# Fitting a nanobody to NAD(+) synthase

How do you grip a protein surface where charged groups sit right beside greasy ones? That is the problem at this site on NAD(+) synthase, where helices and loops present arginines and carboxylates among aromatic rings and isoleucines. A binder has to cover the nonpolar patches without stranding a charge away from water.

Here is the target: MAFGIDRSQLNDWKQQVSNGQIAFLTHYWIDNRFPNMRTVTKVGCADIEKLQKWCKDHQLNPRYIHFRDRYPHFDLFGVEQLRILREEGLQDHIDRFRIR

And here is our starting nanobody: EVQLVESGGGLVQAGGSLRLFCAASGFDLSLYDVAWLRQAPGKRREWVAYIDIDGDTDYADSVRDRFTISRDNAKNTVSLQMNSLKPEDTAIYFCAAKASLKVPIPSKPDWDIHWGQGTQVTVSS

Modelled complex:
């Protein structure tokens, strides 16, 4: 279950993704397998080849790209989430969601 | 060697139909999820349709009631039946295949998304 974003933030992300930009959306997620609230960063791009190259450039396996809809994306968790948010200069995502 | 080849494109009048094929060689497409995408002149490539290894499908809203994606594992192909074609469907159509997460990782895992070269569809008014 995803939360911690409003409809405007989601629509902005969808617009950036649709424009072929590598776009980042961070939100809270509740997962049955984990008792605590988790965070995830969706990295999306409508240009799947560009997203695949971006994944490889960041040592991420493109096999985990979701391409079942018009918003292809990769879900970042844990240490990779923090590393990539830092590399991309997205300190505001780290601060807002208290990613450690 | 993994290779995807699209075929079945051509020129058709508005209201007509075409069937596109995505044929795989060098790998077993039955273990792959497949998407069709298209790129119209001057526009970005857009997602059109998707089929997974179980035959579950999804469609862009603009094509949902007109296009049908299906797989034929015996022929190692995925196809896109395109009915009630409109001039705005004019584009180069590409298929993309990714090894399904629903199957165990094989001894020679395939980590890439594979693309065909595209097939042109032109719909005249």
């Amino acid at each position: 279950m995803a939360f911690g974003i409003d409809r405007s933030q989601l629509n902005d992300w969808k617009q950036q993704v649709s424009n072929g930009q590598i776009a980042f959306l961070t939100h809270y997620w509740i997962d049955n397998r984990f008792p605590n609230m988790r965070t995830v960063t969706k990295v999306g791009c409508a240009d799947i080849e560009k997203l695949q190259k971006w994944c490889k450039d960041h040592q991420l396996n493109p096999r985990y790209i979701h391409f079942r809809d018009r918003y292809p994306h990769f879900d970042l968790f844990g240490v990779e989430q923090l590393r990539i948010l830092r590399e991309e200069g997205l300190q505001d995502h780290i601060d807002r969601f208290r990613i450690r | 060697e993994v290779q995807l080849v699209e075929s079945g494109g051509g020129l058709v009048q508005a209201g007509g139909s075409l069937r596109l094929f995505c044929a795989a060689s060098g790998f077993d497409l039955s273990l792959y999820d497949v998407a069709w995408l298209r790129q119209a002149p001057g526009k970005r490539r857009e997602w059109v349709a998707y089929i997974d290894i179980d035959g579950d499908t999804d469609y862009a809203d603009s094509v949902r009631d007109r296009f049908t994606i299906s797989r034929d594992n015996a022929k190692n192909t995925v196809s896109l039946q395109m009915n009630s074609l409109k001039p705005e469907d004019t584009a180069i159509y590409f298929c993309a295949a990714k090894a399904s997460l629903k199957v165990p990782i094989p001894s020679k895992p395939d980590w890439d998304i594979h693309w065909g070269q595209g097939t042109q569809v032109t719909v005249s008014s």

Every effect on binding described here, like every structure, is computed rather than measured. Residues are numbered sequentially along each chain, not by an antibody scheme.

The nanobody meets the site with its framework and all three binding loops, CDR1 to CDR3. Each candidate makes one substitution in the parent, meaning the best design so far.

## 1. P109V

We begin in CDR3, where valine replaces Pro109, a residue with no steady contact to the target. Predicted affinity rises, and this candidate becomes the parent. Val109 makes no steady contact either, so contacts don't explain the gain. Perhaps releasing proline's backbone constraint lets the loop settle more comfortably.

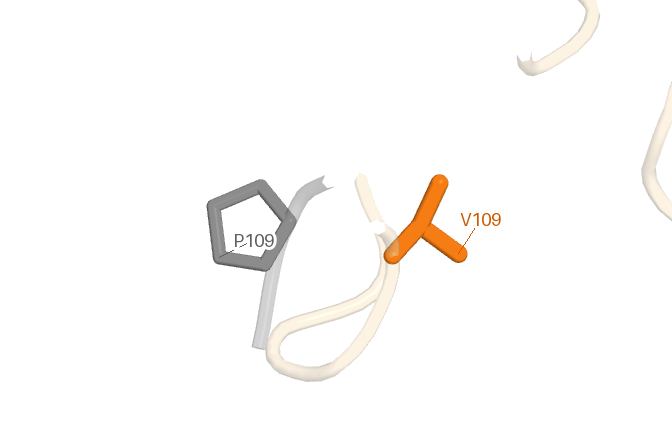
P109V, with the old side chain gray and the new one orange; target residues, blue in other close-ups, are too distant to appear. The close-ups each come from a single predicted structure, whose polar contacts are dashed; the text counts only contacts that most of the models share.

## 2. W111Y

Nearby, the binder's Trp111 lies against target residues Lys56, Asn61 and Pro62. With tyrosine there, predicted affinity is about the same, and we keep the parent. Tyr111 touches only Asn61 of those three, so at this stage a smaller aromatic ring apparently suffices.

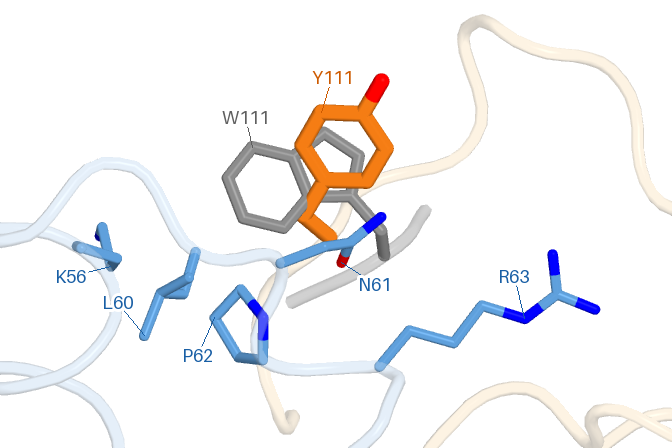
W111Y beside target residues Lys56, Leu60, Asn61, Pro62 and Arg63.

## 3. A99Q

Ala99 in CDR3 only grazes the target's Arg63. Lengthen it to glutamine, and predicted affinity is higher, so Gln99 joins Val109 in the parent.

The new side chain rests against that arginine and hydrogen-bonds to it, which probably accounts for the gain. Elsewhere, binder Lys98 picks up target Ile65, while two links go: binder Asp52's salt bridge to target Arg68, and a backbone hydrogen bond between binder Ile113 and target Gln52.

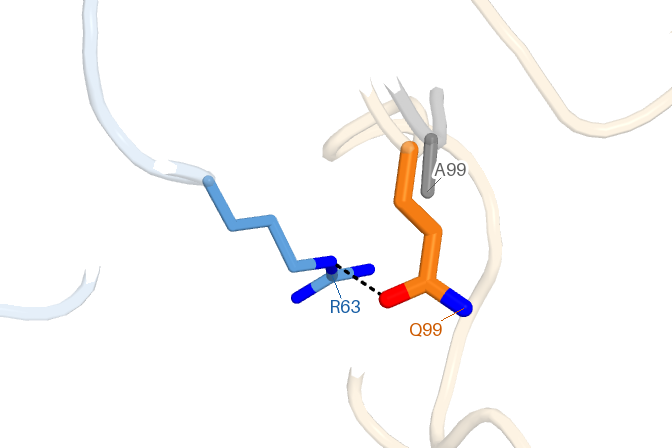
A99Q next to the target's Arg63.

## 4. S100T

Next door, the binder's Ser100 hydrogen-bonds to target Arg63 through its backbone. Threonine adds a methyl group. Predicted affinity falls sharply, and the candidate has no reliable bound arrangement. Branching so near the main chain may disturb the loop shape that this bond needs.

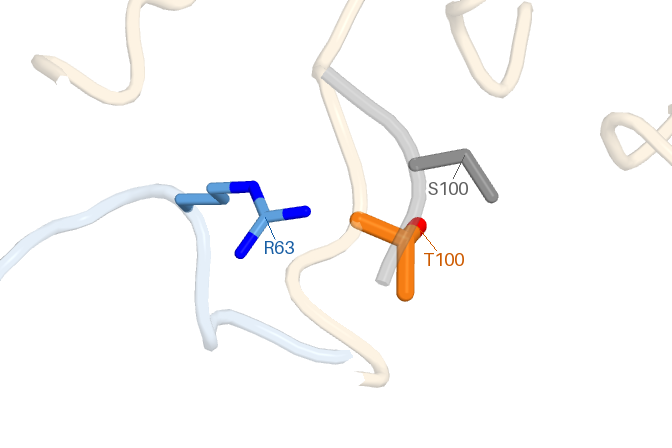
S100T overlaid on the parent's pose, with target Arg63.

## 5. W111T

In the current parent, Trp111 spreads across target residues Lys56, Gln59, Leu60, Asn61 and Pro62. What about threonine here? This candidate is expected to be a much weaker binder. Of that patch, Thr111 keeps only Asn61, presumably because it is too small to span the rest. Target Phe67 also loses binder Asp33 as a neighbor and gains binder Ile113.

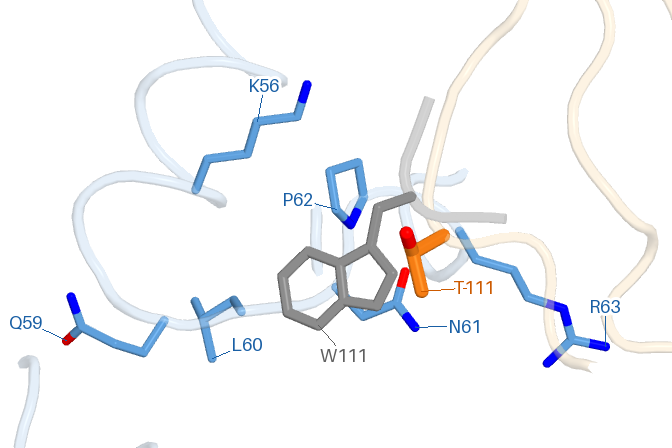
W111T with target Lys56 and the stretch from Gln59 to Arg63.

## 6. W111Y

Now tyrosine returns, in a parent that carries Gln99 and whose Trp111 covers target Lys56 and Gln59 through Pro62. This time predicted affinity is lower. Tyr111 again reaches only target Asn61, and binder Lys98 loses target Ile65. Tryptophan covers more here than in the earlier parent, so there is probably more to lose. The same substitution can fare differently in a new background.

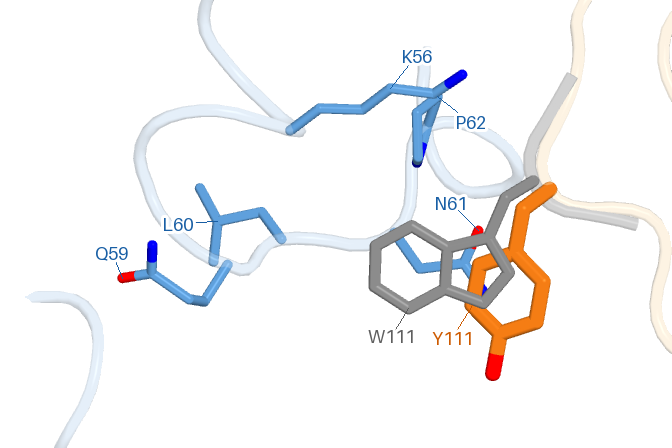
W111Y with target Lys56 and Gln59 through Pro62.

## 7. Y50F

Over in CDR2, Tyr50 leans on the target's Phe67 and Arg68. Phenylalanine keeps the ring and removes the hydroxyl. Predicted affinity is far lower, and no dependable pose emerges. That suggests the hydroxyl matters, although the parent shows no hydrogen bond from it to the target that would explain why.

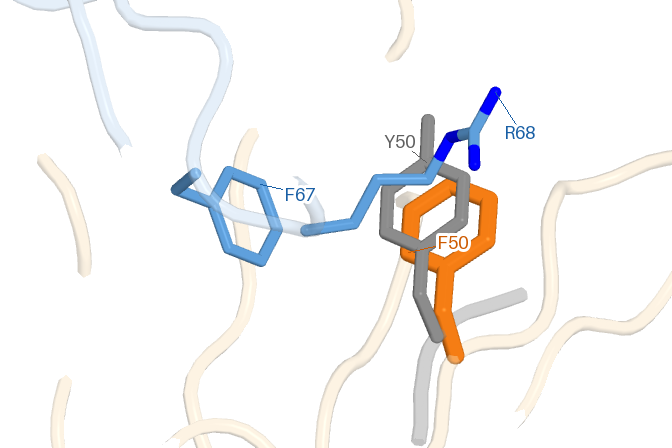
Y50F beside target Phe67 and Arg68.

## 8. V103D

Val103 in CDR3 also uses its backbone to hydrogen-bond with target Arg63, and here it becomes aspartate. Predicted affinity falls steeply, leaving the binding geometry uncertain. An acid near an arginine is no guarantee of a salt bridge: the carboxylate may be costly to desolvate, or may reshape the loop.

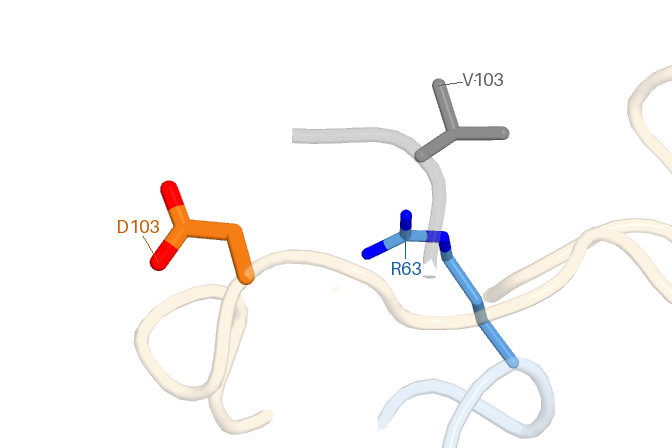
V103D overlaid on the parent's pose, near target Arg63.

## 9. A35L

In CDR1, Ala35 touches the target's Phe67. Leucine puts a larger hydrocarbon there, and predicted affinity is much lower. Leu35 still meets that ring, but binder Asp33 loses contact with it and binder Ile113 gains contact. The extra bulk likely disrupts a snug fit.

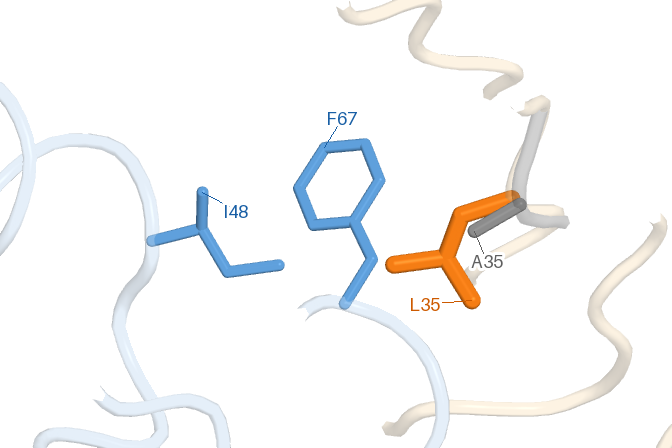
A35L with target Ile48 and Phe67.

## 10. I113V

Ile113 of CDR3 sits against target Gln52, and valine shortens it by one carbon. We get a large fall in predicted affinity, with no trustworthy pose to inspect. The missing carbon may help fill the space between loop and target, though the one contact hardly explains so large an effect.

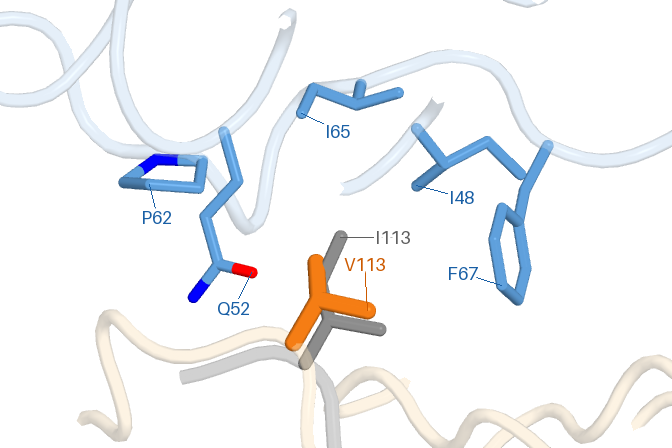
I113V among target Ile48, Gln52, Pro62, Ile65 and Phe67.

## 11. L101D

Leu101, also in CDR3, rests on the target's Arg63 and Tyr64. With aspartate in its place, the nanobody is expected to be a far weaker binder. Its placement becomes uncertain, so we can only infer that a charge is a poor replacement for hydrocarbon against that tyrosine.

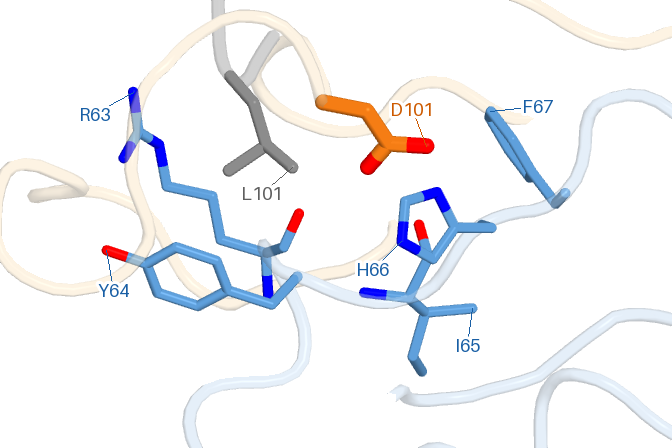
L101D overlaid on the parent's pose, with target Arg63 through Phe67.

## 12. L101P

Take the same leucine, against target Arg63 and Tyr64, and make it proline. Predicted affinity rises, and Pro101 is carried forward. It keeps only the tyrosine contact, while binder Ile113 regains its backbone hydrogen bond to target Gln52. Unlike aspartate, proline is nonpolar, and its ring may also hold the loop in a useful shape.

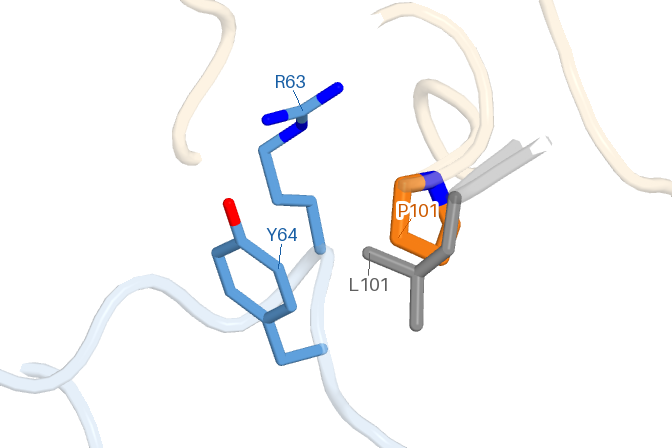
L101P beside target Arg63 and Tyr64.

## 13. W111F

In this new parent, Trp111 still covers target Lys56 and Gln59 through Pro62. Substituting phenylalanine lowers predicted affinity. Like tyrosine and threonine, it retains only target Asn61, which suggests that the breadth of tryptophan's double ring counts, beyond simply being aromatic.

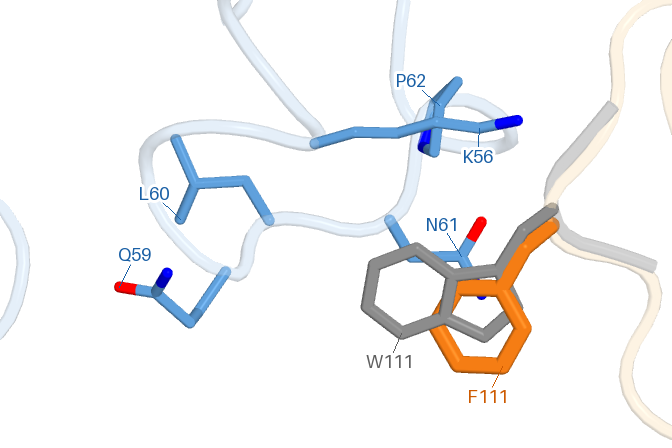
W111F facing target Lys56 and Gln59 through Pro62.

## 14. D58K

Asp58 in CDR2 forms a salt bridge with target Arg68, and lysine reverses its charge. Predicted affinity falls a long way, and the complex cannot be modelled with confidence. The likely cause is that an attractive pair has become two neighboring positive charges.

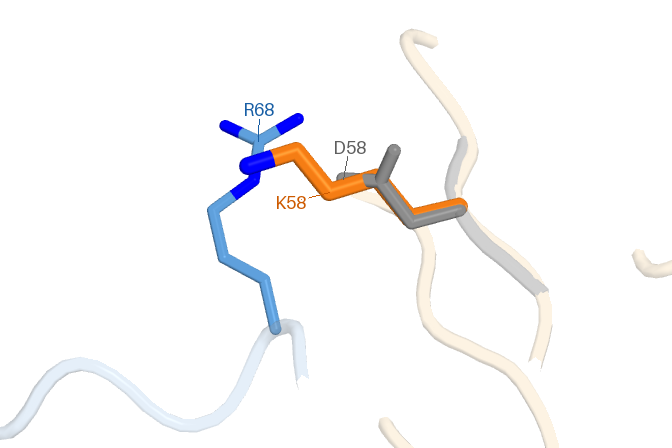
D58K overlaid on the parent's pose, with target Arg68.

## 15. Y50N

Back to the binder's Tyr50, lying against target Phe67 and Arg68, which now becomes asparagine. Predicted affinity is much lower. Asn50 makes no steady contact, and the losses spread: binder Asp33 leaves target Phe67, binder Lys98 leaves target Ile65, and binder Gln99 loses its hydrogen bond to target Arg63. Taken with Y50F, this suggests that neither a ring nor a polar group is enough alone.

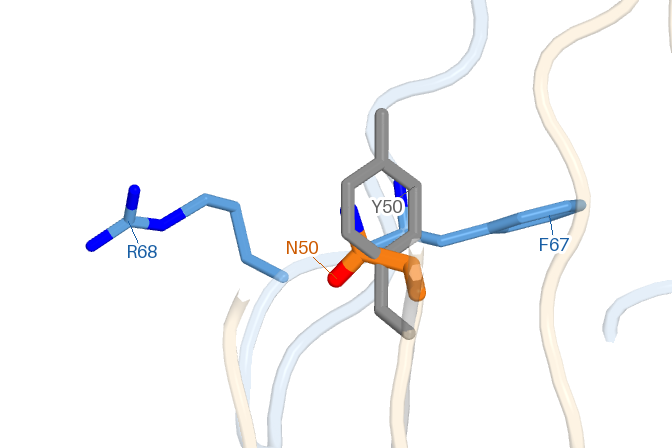
Y50N beside target Phe67 and Arg68.

## 16. V34I

Val34 in CDR1 just brushes target Phe67, and isoleucine adds a carbon. Predicted affinity is essentially unchanged, so the parent stays. Ile34 has the same glancing contact, so the added carbon probably contributes little to the interface.

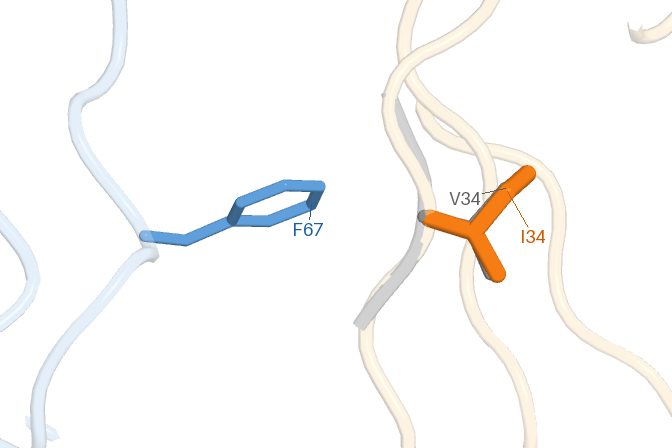
V34I near the target's Phe67.

## What this target wants

The best design combines P109V, A99Q and L101P, and its predicted affinity is far higher than that of our starting nanobody, with a confidently modelled interface.

Here is its sequence: EVQLVESGGGLVQAGGSLRLFCAASGFDLSLYDVAWLRQAPGKRREWVAYIDIDGDTDYADSVRDRFTISRDNAKNTVSLQMNSLKPEDTAIYFCAAKQSPKVPIPSKVDWDIHWGQGTQVTVSS

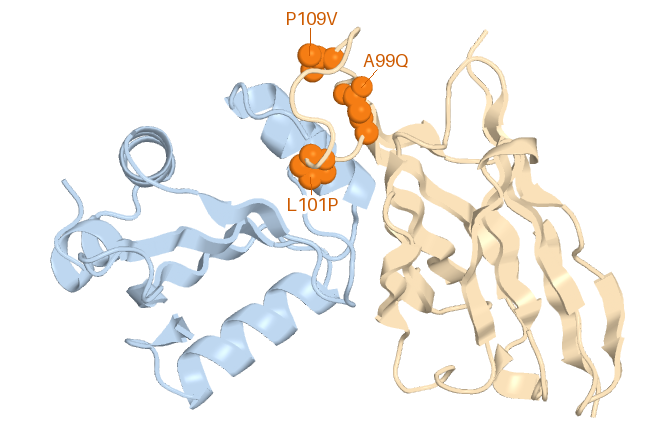
The final complex, with the target pale blue, the binder pale orange and the side chains from P109V, A99Q and L101P as orange spheres.

The predictions favor a CDR3 that surrounds target Arg63 with hydrogen bonds, from the glutamine at binder position 99 and the backbones of Ser100 and Val103. In that loop they also favor proline at 101 against target Tyr64, a broad tryptophan at 111 over the patch around target Asn61, and isoleucine at 113 by target Gln52. Valine is preferred to proline at 109, despite making no steady contact.

Around target Phe67 and Arg68, they favor a small binder residue at 35, tyrosine at 50 and a negative charge at 58. The framework completes the modelled interface, with Trp47 along target Phe67 to Arg70, Leu37 and Trp115 on target Ile48, and Arg45 paired with target Glu49, though these positions remain untested.

As for what to avoid in the binder, the predictions argue against aspartate at 101 or 103, a positive charge at 58, bulk at 35, branching at 100, and trimming the side chains at 50, 111 or 113.